The binder in this study covers a largely helical patch on a WYL domain-containing protein from Chromatiaceae, along with neighbouring loops and strands. The patch offers charged side chains, small serines and a few hydrophobic groups. The binder is a 125-residue nanobody that reaches it through the CDR1 and CDR3 loops.

Target sequence: MQFDRRIQLYTLLPARPYKVTVRQLWERLRGLDAEFNVNIRTVERDLSYLASSRFLNVASDDAKPAGWYRDTSLLASDPI

Starting nanobody: QVQLQESGGGLVQPGGSLRLSCAASGFFSRYKKLGWFRQAPGKEREFVAASSRSGGDTNYADSVKGRFTISTDNAKNTVYLQMNSLNSGDTAVYYCAALFANYVSASEEEDYNYWGQGTQVTVSS

Modelled complex:
Amino acid sequence: MQFDRRIQLYTLLPARPYKVTVRQLWERLRGLDAEFNVNIRTVERDLSYLASSRFLNVASDDAKPAGWYRDTSLLASDPI
Amino acid sequence: QVQLQESGGGLVQPGGSLRLSCAASGFFSRYKKLGWFRQAPGKEREFVAASSRSGGDTNYADSVKGRFTISTDNAKNTVYLQMNSLNSGDTAVYYCAALFANYVSASEEEDYNYWGQGTQVTVSS
């Protein structure tokens, strides 16, 4: 359930330079499945979780409200 | 390996001061906020302070307001916690934590995505 929700959020993210807000994602998510009818704070935590992954290239800007997107320039390329 | 590194803990007398540091390296230098939490023996981990990367959005627990100051050095991807007027109630392991979204309030453990290993602060008479 949480995993499925986070995967769905990932698929809804546009590639840079396009961006979407948390509210837009939250509204889209609720419209897709009753299972995804969570509070907006939960969606914010999911996005922060996705952005914490070095492999998913999820990021946000400093706009108010923040815009969320996928950014290929954030792909993990450094040696480990 | 270690992506958040706390330092600056130690033993201090009541009324003394310490300065803690939390350095974010590699991928975790992309944090939006860094927070400090602490855990005393036998107690639950509690919020201490948080700061946005810019330093313009700070938040403190009531128990430390006026005594602790959080500050940032963006060039070093480091957040500092200046702890003044320490007392025995401040004895704890202090943890740094990273958050990758711009929450208005970042005072709950579940808001934070990654945690440092902690640094011990001991205030003894």
């Amino acid at each position: 359930m949480q995993f499925d929700r986070r995967i769905q959020l990932y698929t809804l993210l546009p590639a840079r330079p396009y961006k979407v807000t948390v509210r837009q994602l939250w509204e889209r998510l609720r419209g897709l499945d009753a299972e995804f009818n969570v509070n907006i704070r939960t969606v914010e935590r999911d996005l922060s979780y996705l952005a914490s992954s070095r492999f998913l290239n999820v990021a946000s800007d400093d706009a108010k409200p923040a815009g969320w997107y996928r950014d290929t320039s954030l792909l993990a390329s450094d040696p480990i | 390996q270690v992506q958040l590194q706390e330092s600056g803990g130690g033993l201090v007398q009541p009324g003394g001061s310490l300065r803690l540091s939390c350095a974010a390296s590699g991928f975790f230098s992309r944090y939006k906020k860094l927070g400090w939490f602490r855990q005393a023996p036998g107690k639950e981990r509690e919020f201490v302070a948080a700061s946005s990367r810019s330093g313009g959005d700070t938040n403190y627990a009531d128990s430390v307001k006026g005594r602790f100051t959080i500050s940032t050095d963006n060039a070093k991807n480091t957040v500092y916690l200046q702890m003044n007027s320490l007392n025995s109630g401040d004895t704890a392991v202090y943890y740094c934590a990273a958050l990758f979204a711009n929450y208005v309030s970042a005072s709950e453990e579940e808001d934070y995505n990654y945690w440092g290993q902690g640094t011990q602060v001991t205030v003894s008479s």

All structures and binding effects here are computed, and only experiments could confirm them. Residues are numbered sequentially along each chain, not by an antibody scheme. Every mutation is in the nanobody, and each round is compared with the reference, the best design so far.

## Round 1

F27 in CDR1 rests on target S52, S53 and R54, while L99 in CDR3 grazes target S48. What do F27V and L99F do together?

Result: Predicted affinity is lower, and the model finds no reliable pose. Valine may cover too little surface, or phenylalanine may crowd position 99.

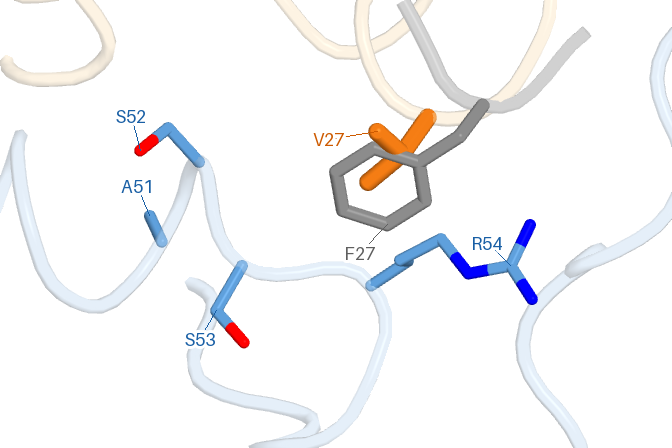
F27V near target S52, S53 and R54, with the old side chain gray, the new one orange and target residues blue. These views use one predicted model apiece and draw its polar contacts as dashes; the discussion ignores those that don't recur across predictions.

## Round 2

F27 again lies on target S52 to R54, and Y103 in CDR3 leans on target E44. How does F27W with Y103F fare?

Result: Predicted affinity is higher, making this the reference. W27 hydrogen-bonds to the target's S52 backbone and touches S53, R54, L74 and D78. F103 spans target R41, E44 and R45, probably against their hydrocarbon stems. Either broader contact could explain the gain.

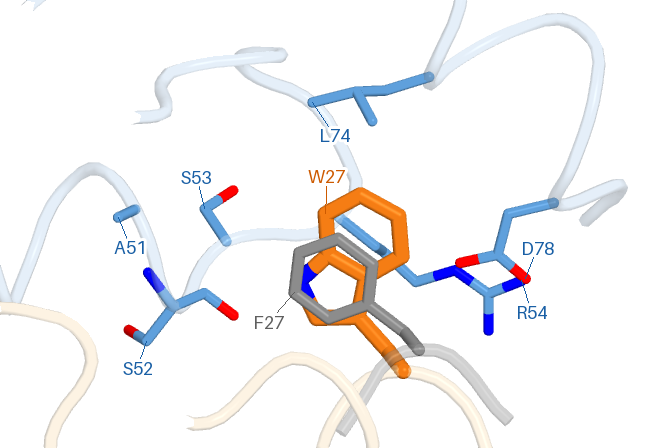
F27W beside target S52, S53, R54, L74 and D78.

## Round 3

In CDR3, F100 covers target S48, A51 and S52, with its backbone hydrogen-bonded to S48. N113 also hydrogen-bonds to S48 and touches S52. What follows from F100G and N113L?

Result: Predicted affinity is far lower, with no dependable placement. Glycine removes the ring and may loosen the loop, while leucine cannot make asparagine's hydrogen bond.

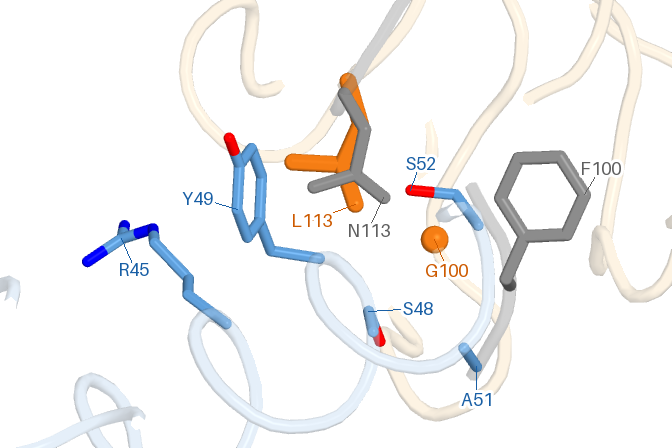
F100G and N113L around target S48, Y49, A51 and S52.

## Round 4

D111 in CDR3 forms salt bridges with target R41 and R45, and N113 bonds to target S48. What happens with D111Y and N113L?

Result: The pair gives much lower predicted affinity and an uncertain pose. Losing a negative charge between the arginines is a plausible cause, although N113L may contribute.

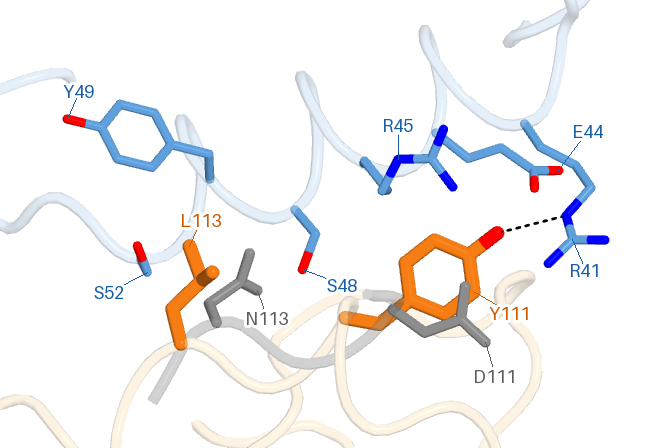
D111Y and N113L near target R41, R45 and S48.

## Round 5

F103 lies across target R41, E44 and R45, and N113 meets target S48 and S52. Where do F103M and N113L leave the design?

Result: Predicted affinity is about the same, so the reference stays. M103 keeps contact with target R41 and E44, and L113 finds target Y49. Since leucine is tolerated here, F100G and D111Y become the likelier causes of the earlier losses.

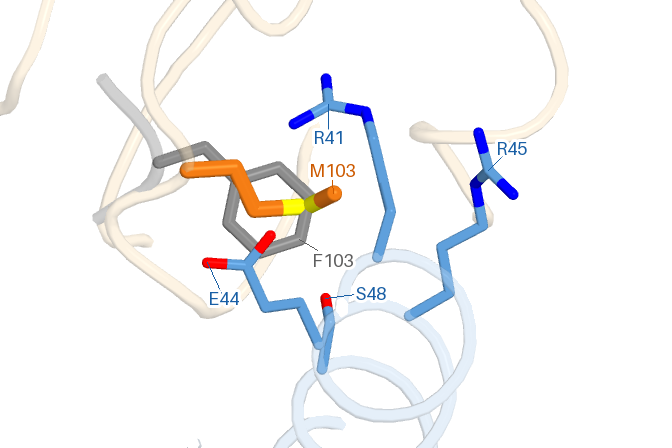
F103M beside target R41, E44 and R45.

## Round 6

L99 brushes target S48, and F100 sits over target S48, A51 and S52. What is the effect of L99H with F100R?

Result: Predicted affinity is far lower, and no convincing complex emerges. Arginine may fit poorly on these small, uncharged residues, and histidine may disturb the base of CDR3.

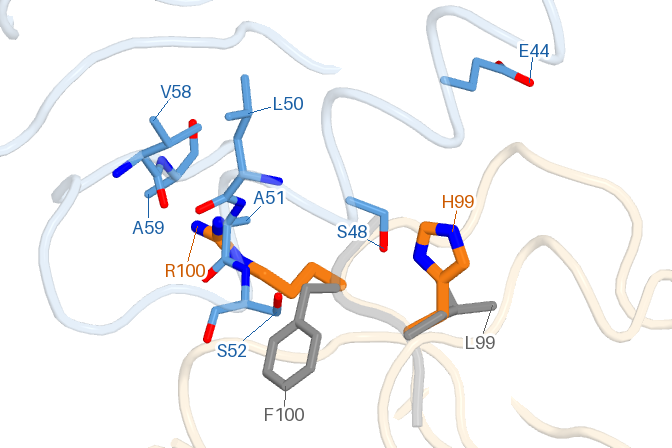
L99H and F100R laid onto the earlier design's pose, near target S48, A51 and S52.

## Round 7

F100 and Y114, both in CDR3, touch target S52, with F100 also covering S48 and A51. How do F100L and Y114L compare with the reference?

Result: Much lower predicted affinity comes with an unresolved pose. Leucine remains hydrophobic but lacks a flat ring, which may matter at either position.

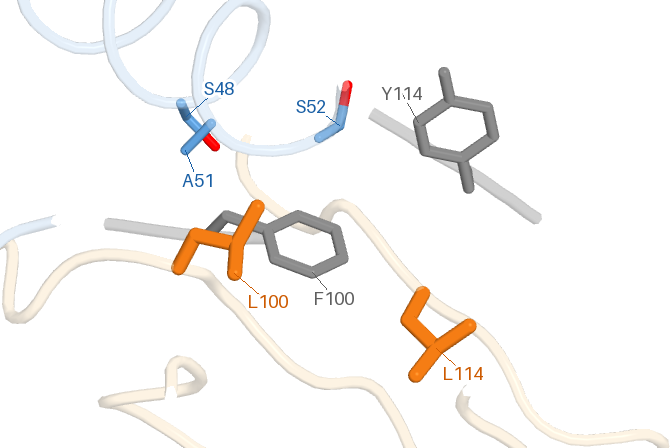
F100L and Y114L by target S48, A51 and S52.

## Round 8

K32 in CDR1 hydrogen-bonds to the target's S60 backbone and pairs with its D62. D111 pairs with target R41 and R45. What do K32A and D111E bring?

Result: Predicted affinity is far lower, without a trustworthy pose. Alanine cannot make lysine's polar contacts, and glutamate keeps the charge but may overreach. Their effects cannot be separated.

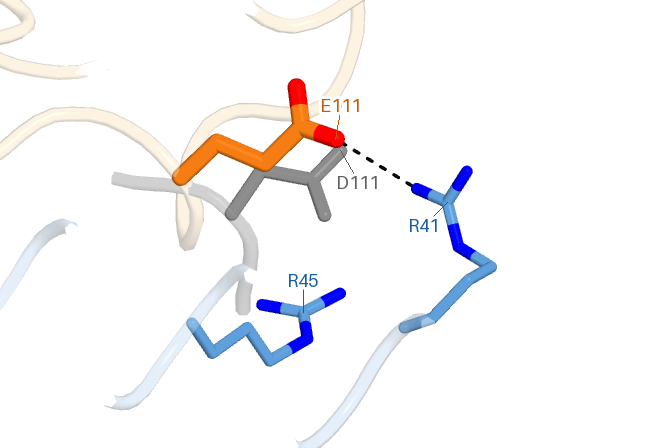
D111E next to target R41 and R45.

## Round 9

F103 and D111 both contact target R41 and R45, and F103 also meets E44. What comes of F103Y with D111T?

Result: Again predicted affinity is much lower and the placement doubtful. The starting design docks with Y103, so suspicion falls on threonine, which cannot form salt bridges.

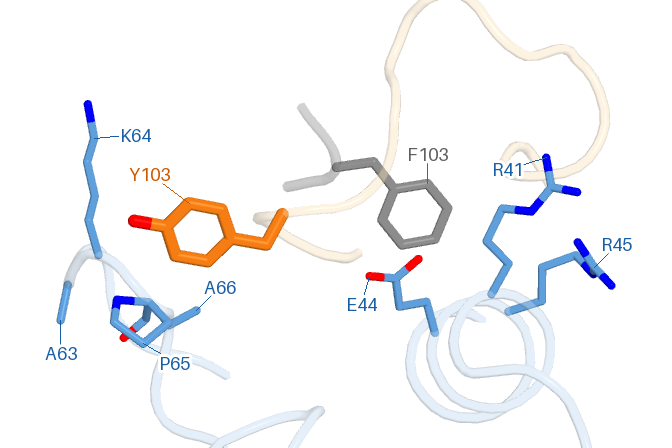
F103Y near target R41, E44 and R45.

## Round 10

In CDR3, V104 has no lasting target contact, while S105 makes a backbone hydrogen bond to target R41. How do V104E and S105D perform?

Result: The design has higher predicted affinity and becomes the reference. Both new residues make backbone hydrogen bonds to target R41, and F103 now reaches target S48. Neither forms a salt bridge, but extra negative charge may suit the arginine-bearing helix.

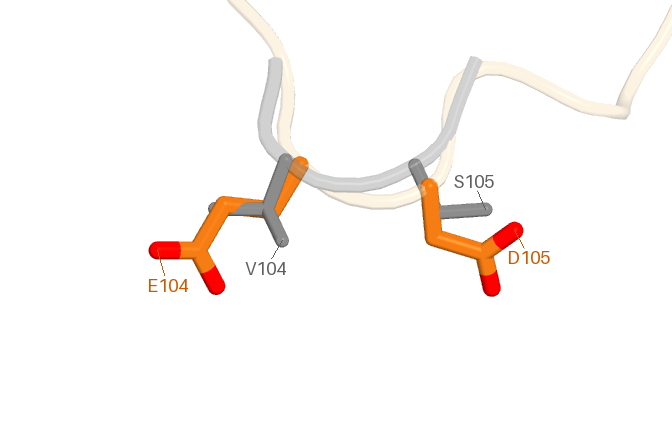
V104E and S105D, with no target residue close enough to be drawn.

## Round 11

L99 only skims target S48, and Y114 rests against target S52. What changes with L99A and Y114L?

Result: Predicted affinity is far higher, and both mutations are carried forward. A99 still skims target S48, while L114 has no stable target contact. The binder's A101 gains a backbone hydrogen bond to S48, and W27 loses its bond to S52. Smaller side chains may let CDR3 settle better. The tolerance of Y114L here also points toward F100L as the problem in round 7.

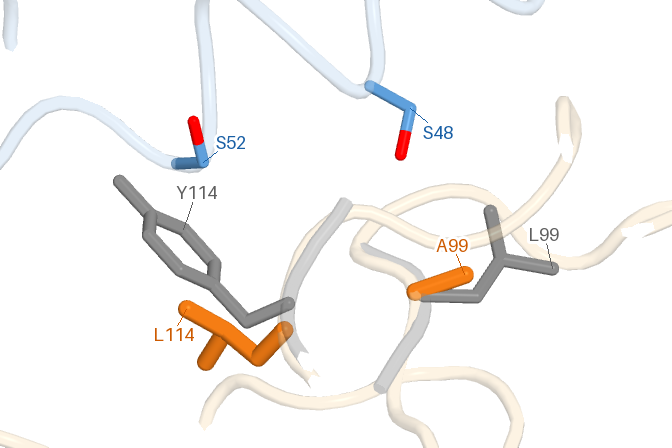
L99A and Y114L near target S48 and S52.

## Round 12

A101 in CDR3 nestles against target S48 and W68, with a backbone bond to S48. E110, in the same loop, touches target R45. What do A101W and E110R do?

Result: Predicted affinity is far lower. W101 touches target V22, E44, A66 and W68 and hydrogen-bonds to E44, but loses S48. R110 puts a positive charge beside target R45. Repulsion, a displaced loop or both may outweigh the new contacts.

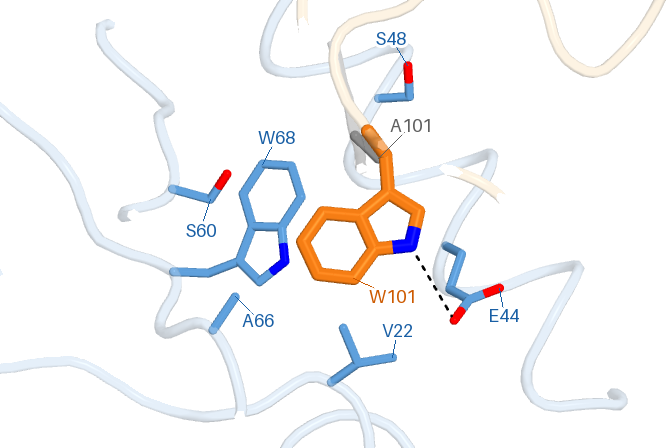
A101W among target V22, E44, S48, A66 and W68.

## Round 13

D105 bonds through its backbone to target R41, and E108 in CDR3 forms a salt bridge with target R45. How does D105E with E108Y turn out?

Result: There is little change in predicted affinity, and neither mutation is kept. E105 has no persistent contact, Y108 leans on target R41, and the binder's D57 pairs with target K64. The new contacts may offset the lost ones.

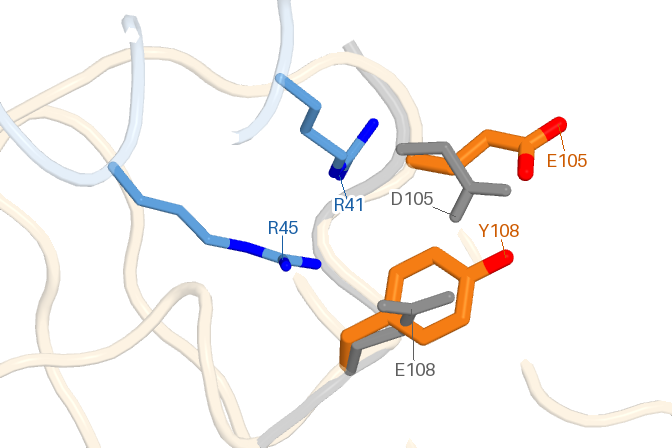
D105E and E108Y near target R41 and R45.

## Round 14

A101 contacts target S48 and W68, while D111 bridges target R41 and R45. What is the outcome of A101Y with D111K?

Result: Predicted affinity is much lower, and the nanobody shifts. Y101 touches target A66 and W68, and K111 pairs with target E44. The binder's R30 and D57 gain polar contacts, but K32 loses target D62, F100 its bond to S48, and F103 its contact with R41. Added bulk and reversed charge probably disrupt the original fit.

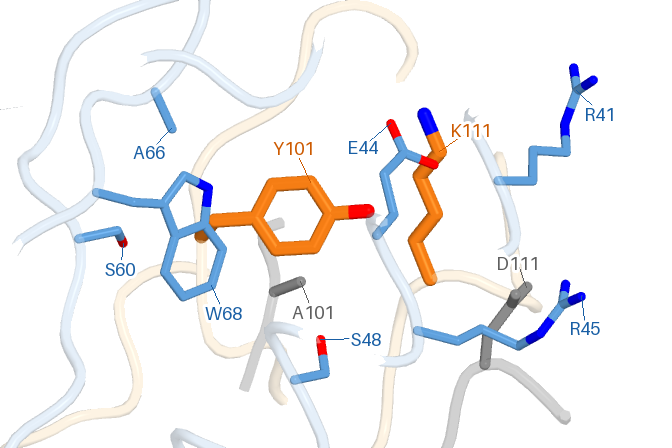
A101Y and D111K around target R41, E44, R45, A66 and W68.

## Round 15

F103 stretches over target R41, E44, R45 and S48, and D105 has a backbone bond to R41. What happens on restoring the starting residues with F103Y and D105S?

Result: Predicted affinity is essentially unchanged, and the reference stands. Y103 keeps these contacts except S48, and S105 keeps the backbone bond, which needs no acidic side chain. This strengthens the case against D111T in round 9.

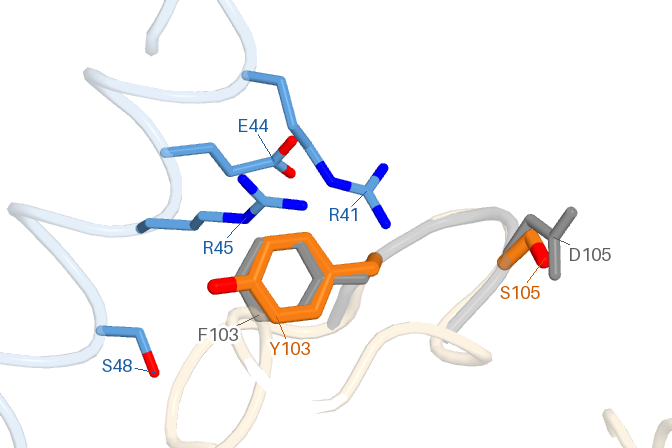
F103Y and D105S beside target R41, E44, R45 and S48.

## Round 16

W27 now touches only target S53 and R54, and D105 still bonds to target R41. How do W27F and D105E fare?

Result: Higher predicted affinity makes this the reference. F27 contacts target S52 as well as S53 and R54, while E105 makes no regular contact. The smaller ring may now fit better, though neither mutation is tested alone.

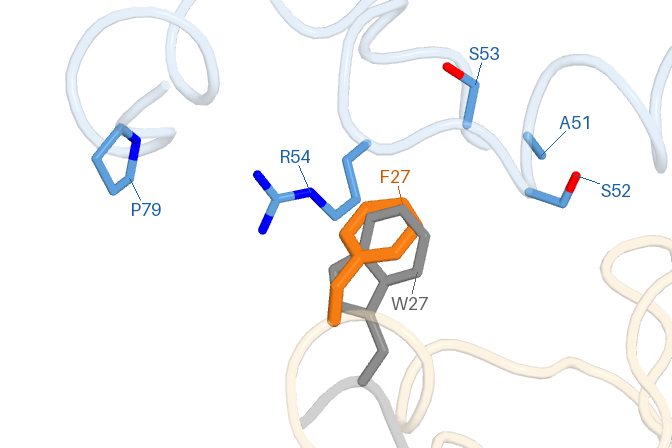
W27F beside target S52, S53 and R54.

## Round 17

K32 engages the target's S60 backbone and D62, and F103 covers target R41, E44, R45 and S48. What follows from K32R and F103H?

Result: Predicted affinity is lower. R32 keeps lysine's contacts and adds a hydrogen bond to target S60, while the binder's R30 bonds to the target's V58 backbone. H103 hydrogen-bonds to target E44 and touches R45 but leaves R41 and S48, and E104 loses its bond to R41. A looser hold on the helix may outweigh the added bonds.

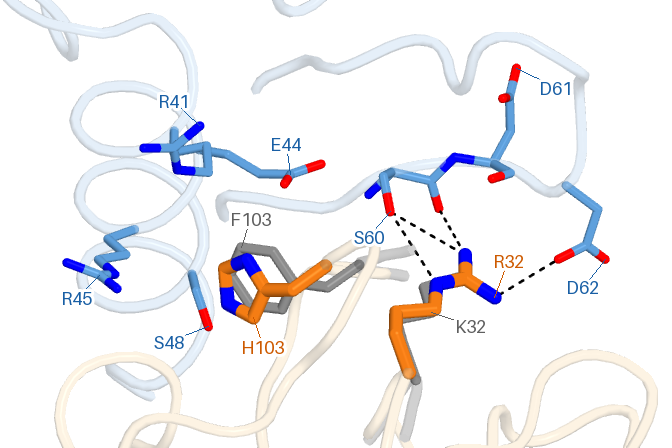
K32R and F103H near target E44, R45, S60 and D62.

## Round 18

F103 lies along the target helix from R41 to S48, while E105 has no settled partner. What do F103E and E105K do?

Result: Predicted affinity is far lower. E103 forms a salt bridge with target R41 but sits against the like-charged target E44. K105 makes a backbone bond to R41, and E104 loses its own. Lost hydrophobic cover and unfavorable charges are the likely costs.

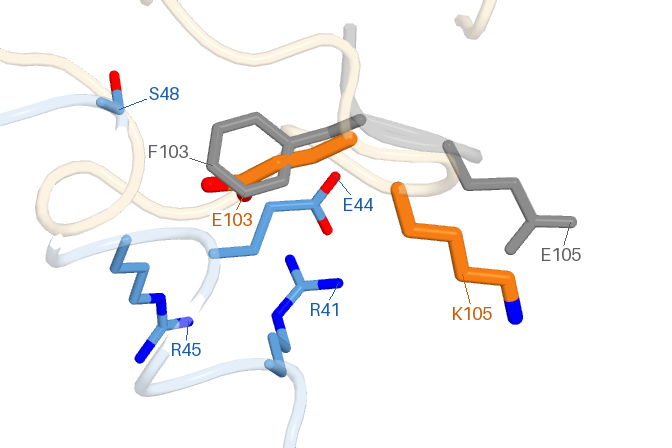
F103E and E105K near target R41, E44 and R45.

## What the target wants

The best design comes from round 16. It differs from the start by L99A, Y103F, V104E, S105E and Y114L, with a confidently modelled interface and far higher predicted affinity.

Final nanobody: QVQLQESGGGLVQPGGSLRLSCAASGFFSRYKKLGWFRQAPGKEREFVAASSRSGGDTNYADSVKGRFTISTDNAKNTVYLQMNSLNSGDTAVYYCAAAFANFEEASEEEDYNLWGQGTQVTVSS

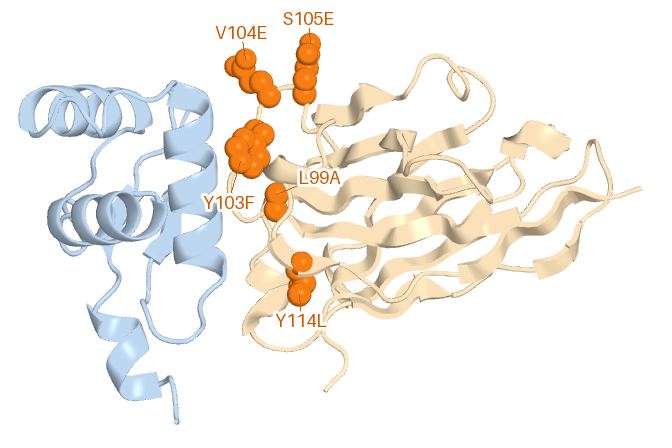
The final complex, with the target pale blue, the binder pale orange and side chains that differ from the start as orange spheres.

Because mutations come in pairs, preferences at single positions are inferences. The predictions favor a CDR3 that lies close along the target's R41 to S52 stretch. F100 supplies a flat ring over target S48, A51 and S52, and a small A101 fits beside target W68, with both backbones bonded to S48. Position 103 suits phenylalanine, with tyrosine or methionine tolerated. The smaller pair A99 and L114 is favored despite making little contact.

Target R41 and R45 favor acidic neighbours, especially D111, since every variant replacing it has far lower predicted affinity. E104, E108 and E110 add to this acidic face, while positions 105, 108 and 113 appear more forgiving. In CDR1, the predictions favor an aromatic ring at 27 against target S52 to R54, and K32 reaching target S60 and D62.

They disfavor replacing F100 or D111, adding bulk at 99 or 101, putting a charge at 103, and placing positive side chains near the target's arginines.